Scientist: The target is a putative transcriptional regulator from Betaproteobacteria, with this sequence: MIRLRLTELLADESFRRGRRVELLEVAQATGIHRTTLSKMVNVRGYNATLANVDALCKFFRCGVGDIATYVRDEDVPAAAGDVRSAPEQP

The starting nanobody, numbered sequentially along its chain, is: DVQLVESGGGVVQPGGSLRLSCVASGYTEGIKPMGWYRQAPGKEREKVAHISSLGRTHYADSAKGRFTISRDESKNTVYLQMNSLRPEDTAAYYCRAIDILTLNFYWGQGTLVTVSS

In silico complex, binder last:
């Protein structure tokens, strides 16, 4: 799955600036709705638009690979009810 | 809460080496960016090196080629290997971290490095 690293980028920008940079500030700077940014943080596999990714690259002065990373499905914590459901019957 | 504890400081001759350690303890699950600052007497605190949340290393010009920052995530520890030490590296060295979940900043207490004959 594709994981969006917005929390990490916020922390790195906060580290660089020496102050907290929060989602509201990013929303104001990029024009992305705060609720969309919140979904990028909180919704696993959230389908962000390339326009959103472009705006974030400009704000954080980074590349797409810094914002989005591929995570193998076996390395992602399982969602509730996501179990192997096809056991062989005796 | 999060606590940072530095160690590894001491007195060393010019050209010598030291390895600093910073151990994070407490609620550390969100601690990702970590780094080292230093403050010489009468000077402002300045960045030396850090590891970003994305795992990239960054160095101040004064540290490039001589210092190496690294992390052992299983121990919540960041290291600063300091080689080819000079008298101007004499300072208190401080660990800094930020929690990606709260955006709270943390400082350690510092460890003293003295480079002198």
């Amino acid at each position: 799955m594709i994981r969006l690293r917005l929390t990490e980028l916020l922390a790195d920008e906060s580290f660089r600036r020496g102050r907290r940079v929060e989602l509201l500030e990013v929303a104001q700077a990029t024009g992305i709705h705060r609720t969309t940014l919140s979904k990028m943080v909180n919704v696993r596999g959230y389908n962000a638009t390339l326009a959103n990714v472009d705006a974030l690259c400009k704000f954080f002065r980074c590349g797409v690979g810094d914002i989005a990373t591929y995570v193998r499905d076996e390395d992602v914590p399982a969602a509730a009810g996501d179990v192997r459901s096809a056991p062989e019957q005796p | 809460d999060v606590q940072l504890v530095e160690s590894g400081g001491g007195v060393v001759q010019p050209g010598g080496s030291l390895r600093l350690s910073c151990v994070a303890s407490g609620y550390t699950e969100g601690i990702k960016p970590m780094g080292w600052y230093r403050q010489a007497p009468g000077k402002e605190r300045e960045k030396v090196a850090h590891i970003s949340s994305l795992g990239r290393t960054h160095y101040a010009d004064s540290a490039k080629g001589r210092f190496t920052i690294s992390r052992d995530e299983s121990k919540n520890t960041v290291y600063l290997q300091m080689n080819s030490l000079r008298p101007e590296d004499t300072a208190a060295y401080y660990c800094r971290a930020i929690d990606i979940l709260t955006l709270n900043f943390y400082w350690g207490q510092g460890t003293l490095v003295t480079v002198s004959s």

Colleague: All structures and binding effects here are computed, and would take experiments to confirm.

Scientist: Is the nanobody's I98V variant predicted to bind less or more avidly than the starting design?

Colleague: More avidly, so it becomes the incumbent. In CDR3, I98 rests against the target's helical residues A11, S14 and F15. Valine, one carbon smaller, keeps A11 and F15 but lets go of S14. It may fit more easily, though the contacts alone don't explain the gain.

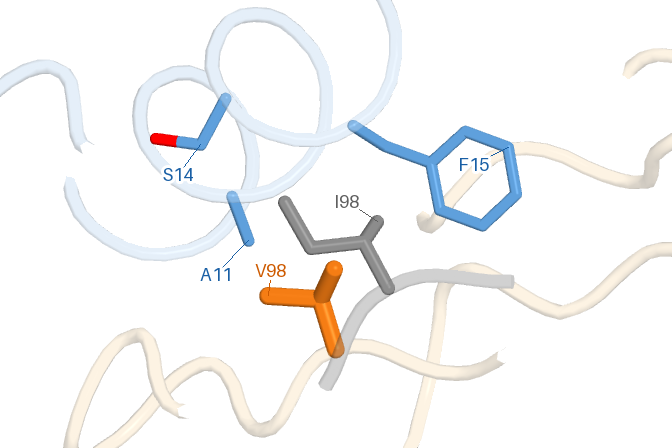
I98V beside target A11, S14 and F15, with the old side chain gray, the new one orange and target residues blue. The close-ups each come from a single predicted structure, whose polar contacts are dashed; the text counts only contacts that most of the models share.

Scientist: Is binding expected to improve with H50Y, S53I and F105Y?

Colleague: No, it worsens. Binder position 50 still meets target F15, but isoleucine at 53 lacks serine's hydroxyl and loses the side-chain hydrogen bond to target D12. Y105 keeps target R19 while giving up S14, G18 and R20. Either loss could matter.

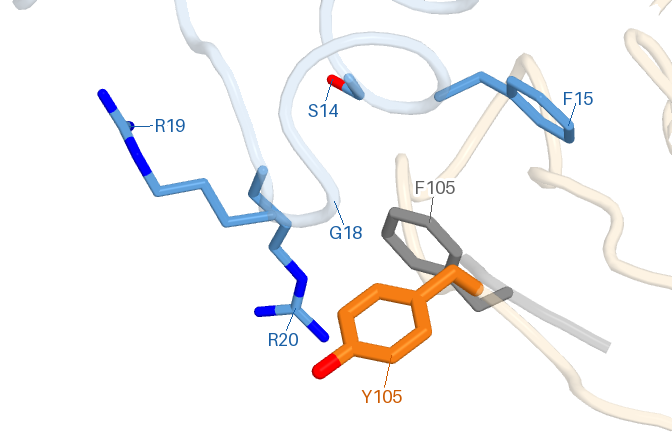
F105Y with target S14, F15, G18, R19 and R20.

Scientist: If the R96I variant were made, would it lose grip on the target?

Colleague: No, its predicted grip stays about the same, and the incumbent stands. Arginine and isoleucine both lie against target F15, suggesting that this CDR3 position supplies nonpolar surface and can do without the charge.

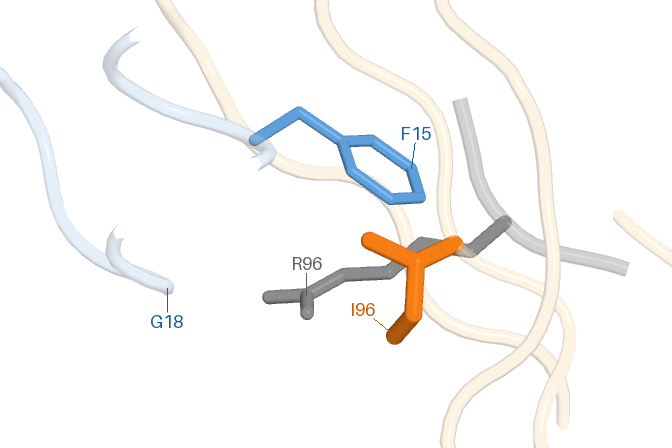
R96I near target F15 and G18.

Scientist: Say whether M34L, H50S and R56M together hurt or help binding.

Colleague: They hurt badly in the prediction, which yields no reliable complex. The binder's M34 only grazed target F15, but H50 sat against that ring and R56 formed a salt bridge with target D66. Serine offers less surface and methionine no charge, so both are suspects.

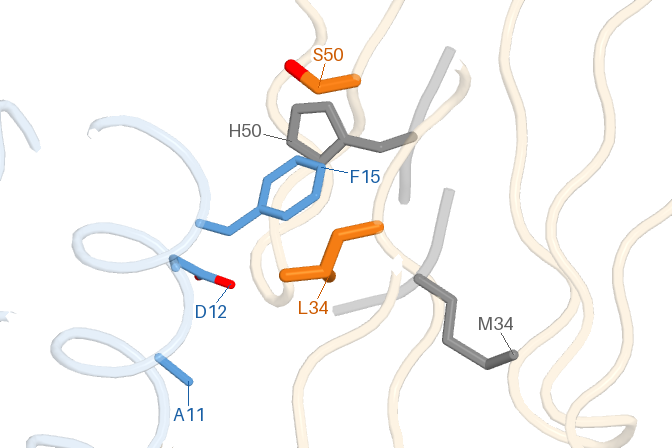
M34L and H50S near target A11, D12 and F15.

Scientist: Does the variant with R56Q, I100F and N104Y bind less or more avidly than the incumbent?

Colleague: Less avidly, as modelled. Neutral Q56 hardly reaches target D66, and the salt bridge is gone. F100 keeps target E8 but trades A11 for T7, while Y104 leans more fully on target R20. The lost charge pair is a plausible cause, though it isn't isolated.

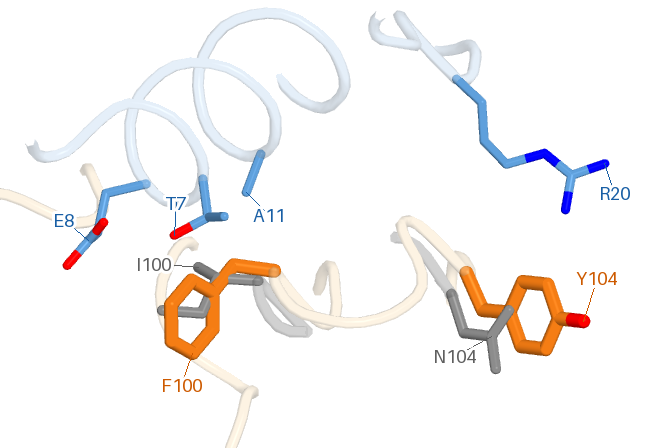
I100F and N104Y with target T7, E8, A11 and R20.

Scientist: Does the binder do better with L101I, L103F and N104Y?

Colleague: No, predicted binding is far worse, with no dependable placement on the target. The binder's L101 and N104 made only glancing contacts, whereas L103 nestled against target L10, A11 and R20. A rigid ring may not fit there, but the other CDR3 mutations could contribute.

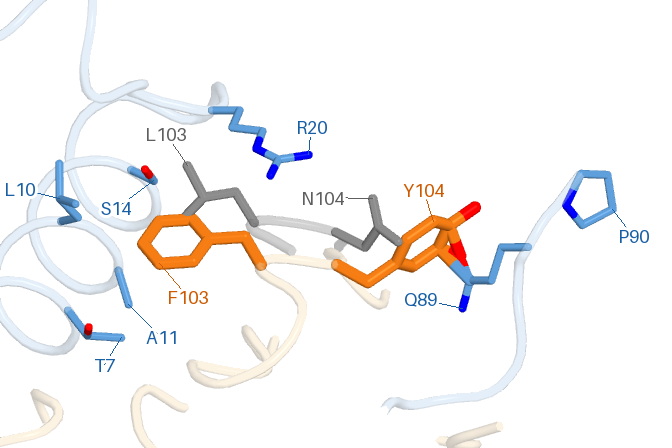
L103F and N104Y around target L10, A11 and R20.

Scientist: Would E29P, S52A and L103Y loosen its grip?

Colleague: Yes, the computed grip loosens greatly, and the binding position becomes uncertain. The binder's E29 and S52 merely brushed target S85 and D12. An aromatic at 103 is again a suspect, although proline could also reshape CDR1.

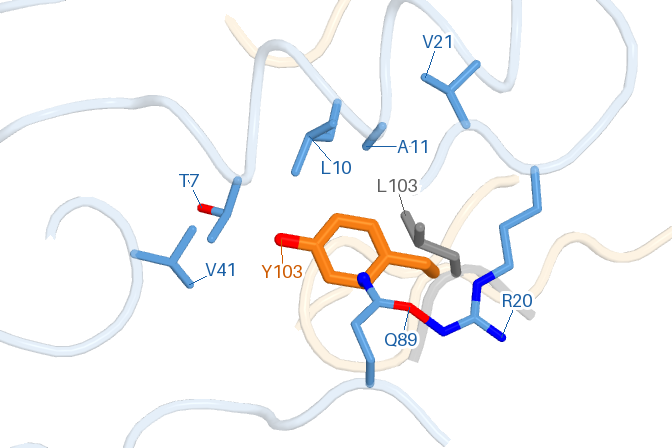
L103Y near target L10, A11, R20 and V21.

Scientist: Does L103D alone hurt or help?

Colleague: It hurts severely, leaving no trustworthy predicted complex. Leucine covered the target's nonpolar L10 and A11. Aspartate is shorter, and its charge is costly to withdraw from water, which probably explains the result. The nearby positive R20 of the target doesn't rescue it.

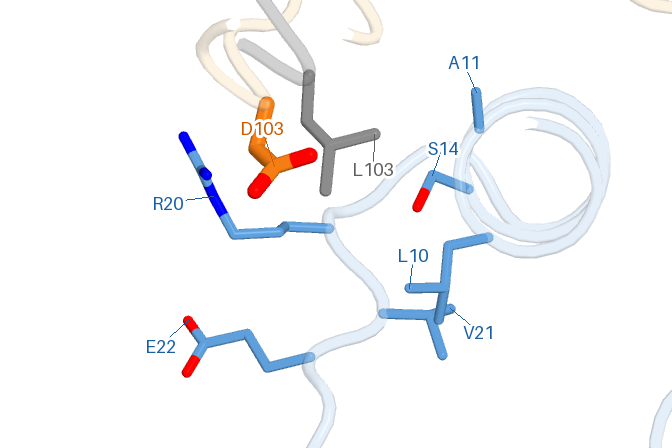
L103D with target L10, A11, S14 and R20.

Scientist: Is the E29S variant expected to bind less or more avidly?

Colleague: About equally avidly, so it isn't kept. In CDR1, E29 only skimmed S85 near the target's C-terminus, and serine makes no lasting contact. The binder's L103 picks up target E22, with no evident benefit. Position 29 appears peripheral.

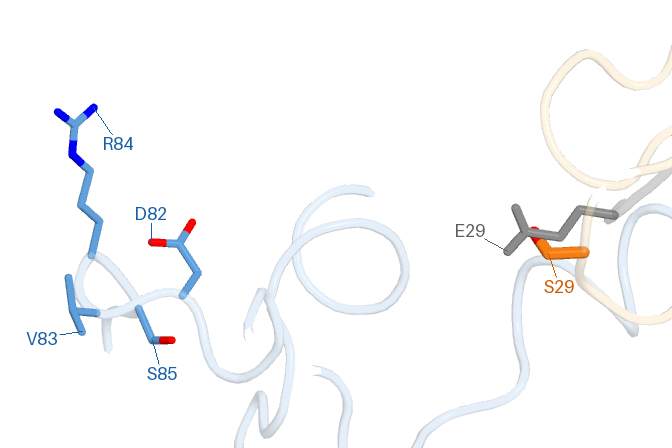
E29S near target D82, V83, R84 and S85.

Scientist: Is binding better with S53A, R56T and L103E?

Colleague: No, it is predicted to be much worse, and no convincing complex emerges. These remove the hydroxyl that bonded to target D12, the charge that paired with target D66, and the leucine covering target L10 and A11. Given L103D, the acid at 103 might be enough by itself.

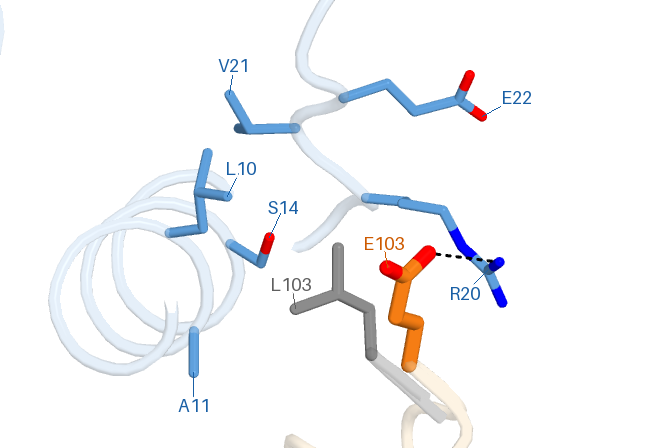
L103E with target L10, A11, S14 and R20.

Scientist: Would a variant carrying R96I, A97G and V98I lose grip?

Colleague: No, its predicted grip tightens, and it becomes the incumbent. The binder's I96 stays against target F15, G97 gives up alanine's faint touch on that ring, and the restored I98 regains target S14.

Earlier, R96I alone was neutral and valine beat isoleucine at 98. So glycine may let CDR3 settle differently, or the mutations may work only together. The contacts don't decide it.

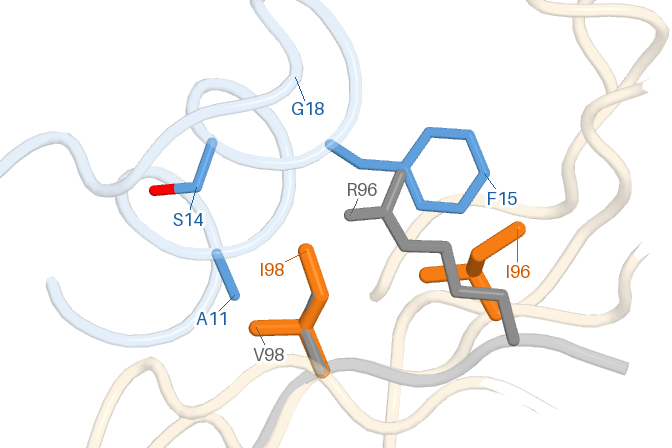
V98I and R96I beside target A11, S14, F15 and G18.

Scientist: Say whether L54R, L103V and F105M hurt or help.

Colleague: They help predicted binding, giving a new incumbent. In CDR2, L54 simply lay against target R5 and D66. Arginine adds a salt bridge to D66 and a hydrogen bond to the backbone of target G65, at the price of sitting near R5's like charge.

In CDR3, V103 keeps target L10, releases A11 and makes a backbone hydrogen bond to R20. M105 keeps target G18 and R19 but leaves S14. The binder's S53 also gains a bond to target R5. This step can't apportion the credit.

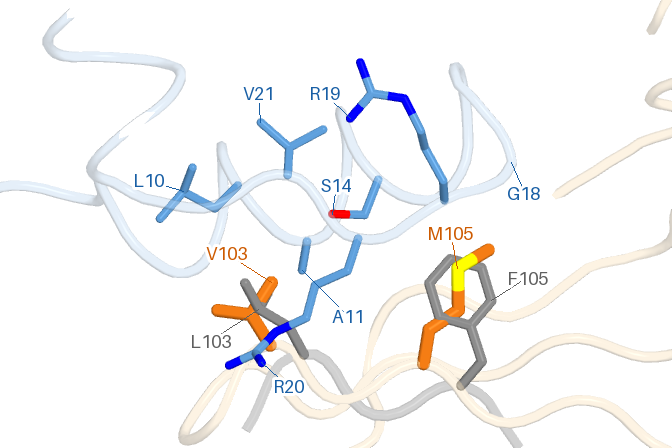
L103V and F105M with target L10, A11, S14, G18, R19 and R20.

Scientist: With S53A, R54L and M105F, does it bind less or more avidly than the incumbent?

Colleague: Far less avidly, by prediction. A53 retains a backbone hydrogen bond to target D12, but the hydroxyl's bonds to R5 and D12 vanish. L54 forfeits the bonds to target D66 and G65. F105 regains target S14, while the framework residues Y37 and K47 lose contacts with target G18 and R16. The thinned polar network is a likely contributor.

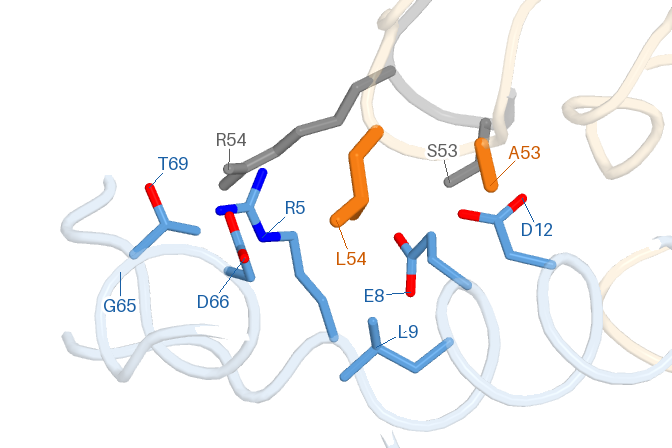
R54L and S53A around target R5, E8, D12, G65 and D66.

Scientist: Does it bind better with R54L, R56K and V103L?

Colleague: No, the modelled binding is worse. Both of the binder's salt bridges to target D66 disappear: leucine has no charge, and lysine, though positive, scarcely reaches it. Arginine's longer, forked side chain may matter here. L103 recovers target A11, but the combination still falls short.

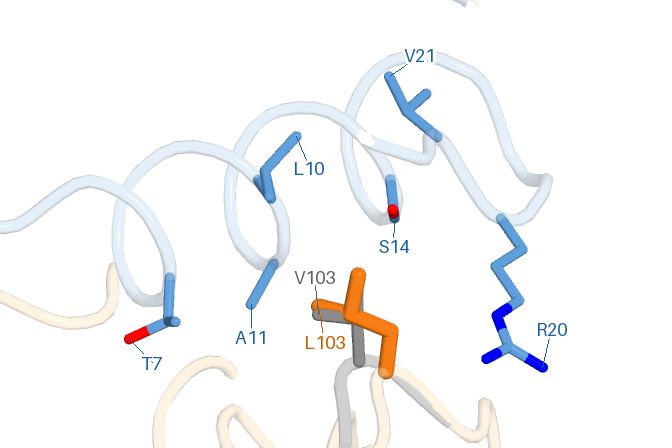
V103L with target T7, L10, A11, S14, R20 and V21.

Scientist: If S52H, S53N and V103F were introduced, would the grip slacken?

Colleague: Yes, sharply, and the prediction can't place the binder reliably. The two CDR2 serines sat by target D12, with S53 hydrogen-bonded to it, and larger residues may crowd that spot. An aromatic at 103 again accompanies a steep decline, though never as the sole mutation.

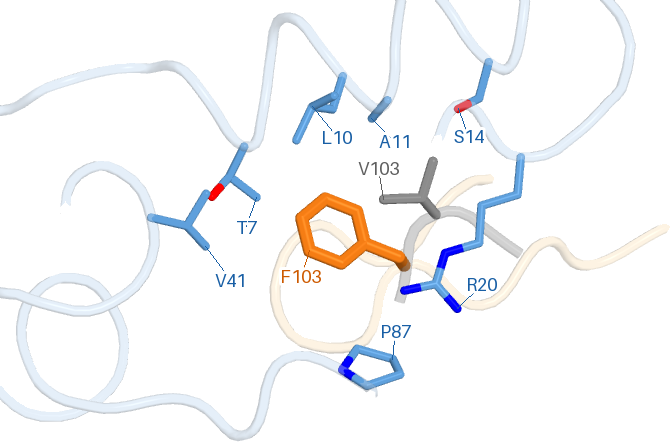
V103F near target L10, A11, S14 and R20.

Scientist: Does V103L by itself hurt or help?

Colleague: Neither, as computed, so valine stays. Leucine keeps target L10 and adds A11, but loses the backbone hydrogen bond to R20. Either aliphatic side chain seems to serve. That points to positions 54 and 56 as the likelier cause of the decline when V103L came with R54L and R56K.

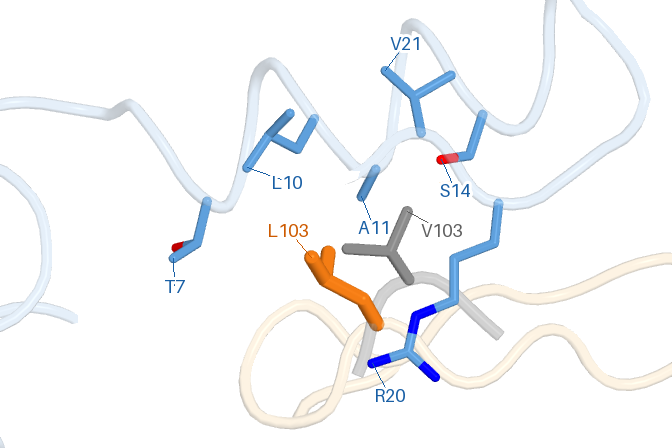
V103L beside target L10, A11 and R20.

Scientist: Does the S53K, R54W and M105Q variant bind less or more avidly?

Colleague: Much less avidly in the prediction, with no credible bound arrangement. Lysine replaces the binder's small hydroxyl with a long, positive side chain near target R5. Tryptophan cannot form a salt bridge with target D66, and glutamine makes the side chain facing target G18 and R19 more polar. Any of them could be responsible.

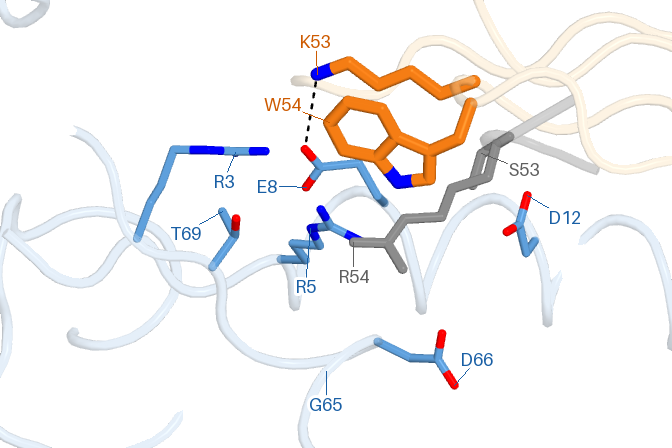
R54W and S53K around target R5, E8, D12, G65 and D66.

Scientist: Is binding better with M105F alone?

Colleague: No, it is predicted to be worse. Phenylalanine touches more of the target, adding S14 and R20 to G18 and R19. Yet the binder's K47 loses its contact with target R16, and V103 its backbone bond to target R20. Losing that bond cost little with V103L, so it is unlikely to be the whole explanation. Flexible methionine may simply let its neighbours sit better.

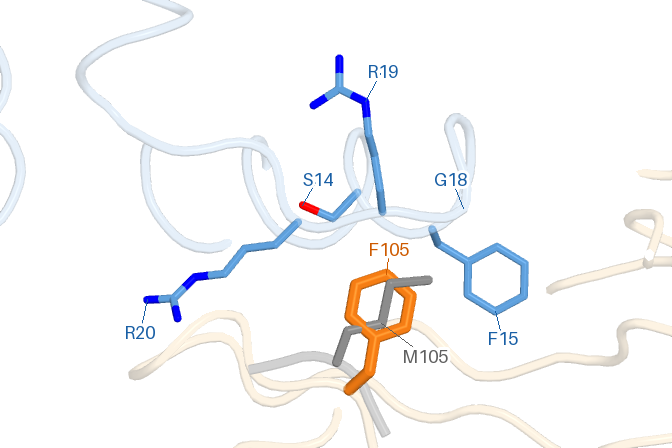
M105F with target S14, F15, G18, R19 and R20.

Scientist: Which design is best overall?

Colleague: The one carrying L54R, R96I, A97G, L103V and F105M, with position 98 back at isoleucine. It is predicted to bind far better than the start, with a confidently modelled interface. Its sequence is: DVQLVESGGGVVQPGGSLRLSCVASGYTEGIKPMGWYRQAPGKEREKVAHISSRGRTHYADSAKGRFTISRDESKNTVYLQMNSLRPEDTAAYYCIGIDILTVNMYWGQGTLVTVSS

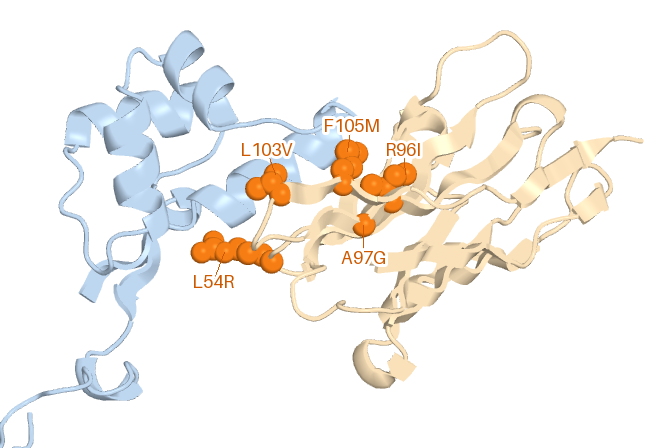
The whole final complex, with the target pale blue, the binder pale orange and side chains that differ from the start as orange spheres.

Scientist: What does this target want from a binder?

Colleague: The predictions favor nonpolar cover for the target's helical face around L10, A11 and F15, bordered by polar bonds. Binder H50, I96 and I98 surround target F15, assisted by framework Y37 and K47. Valine at 98 also served well, and G97 belongs to a favorable combination. Position 103 wants valine or leucine against target L10. At 105, methionine beats phenylalanine beside target G18 and R19, while the CDR3 backbone bonds to target T7 and R20.

In CDR2, they favor a small hydroxyl at 53 for target D12 and R5, and arginines at 54 and 56 for target D66, although those positions were never changed singly.

The clearest thing to avoid is an acid at 103. Aromatics there, larger residues at 53 and removal of either CDR2 arginine also look unfavorable, on evidence from combined mutations. Extra contact alone is no guarantee of better predicted binding.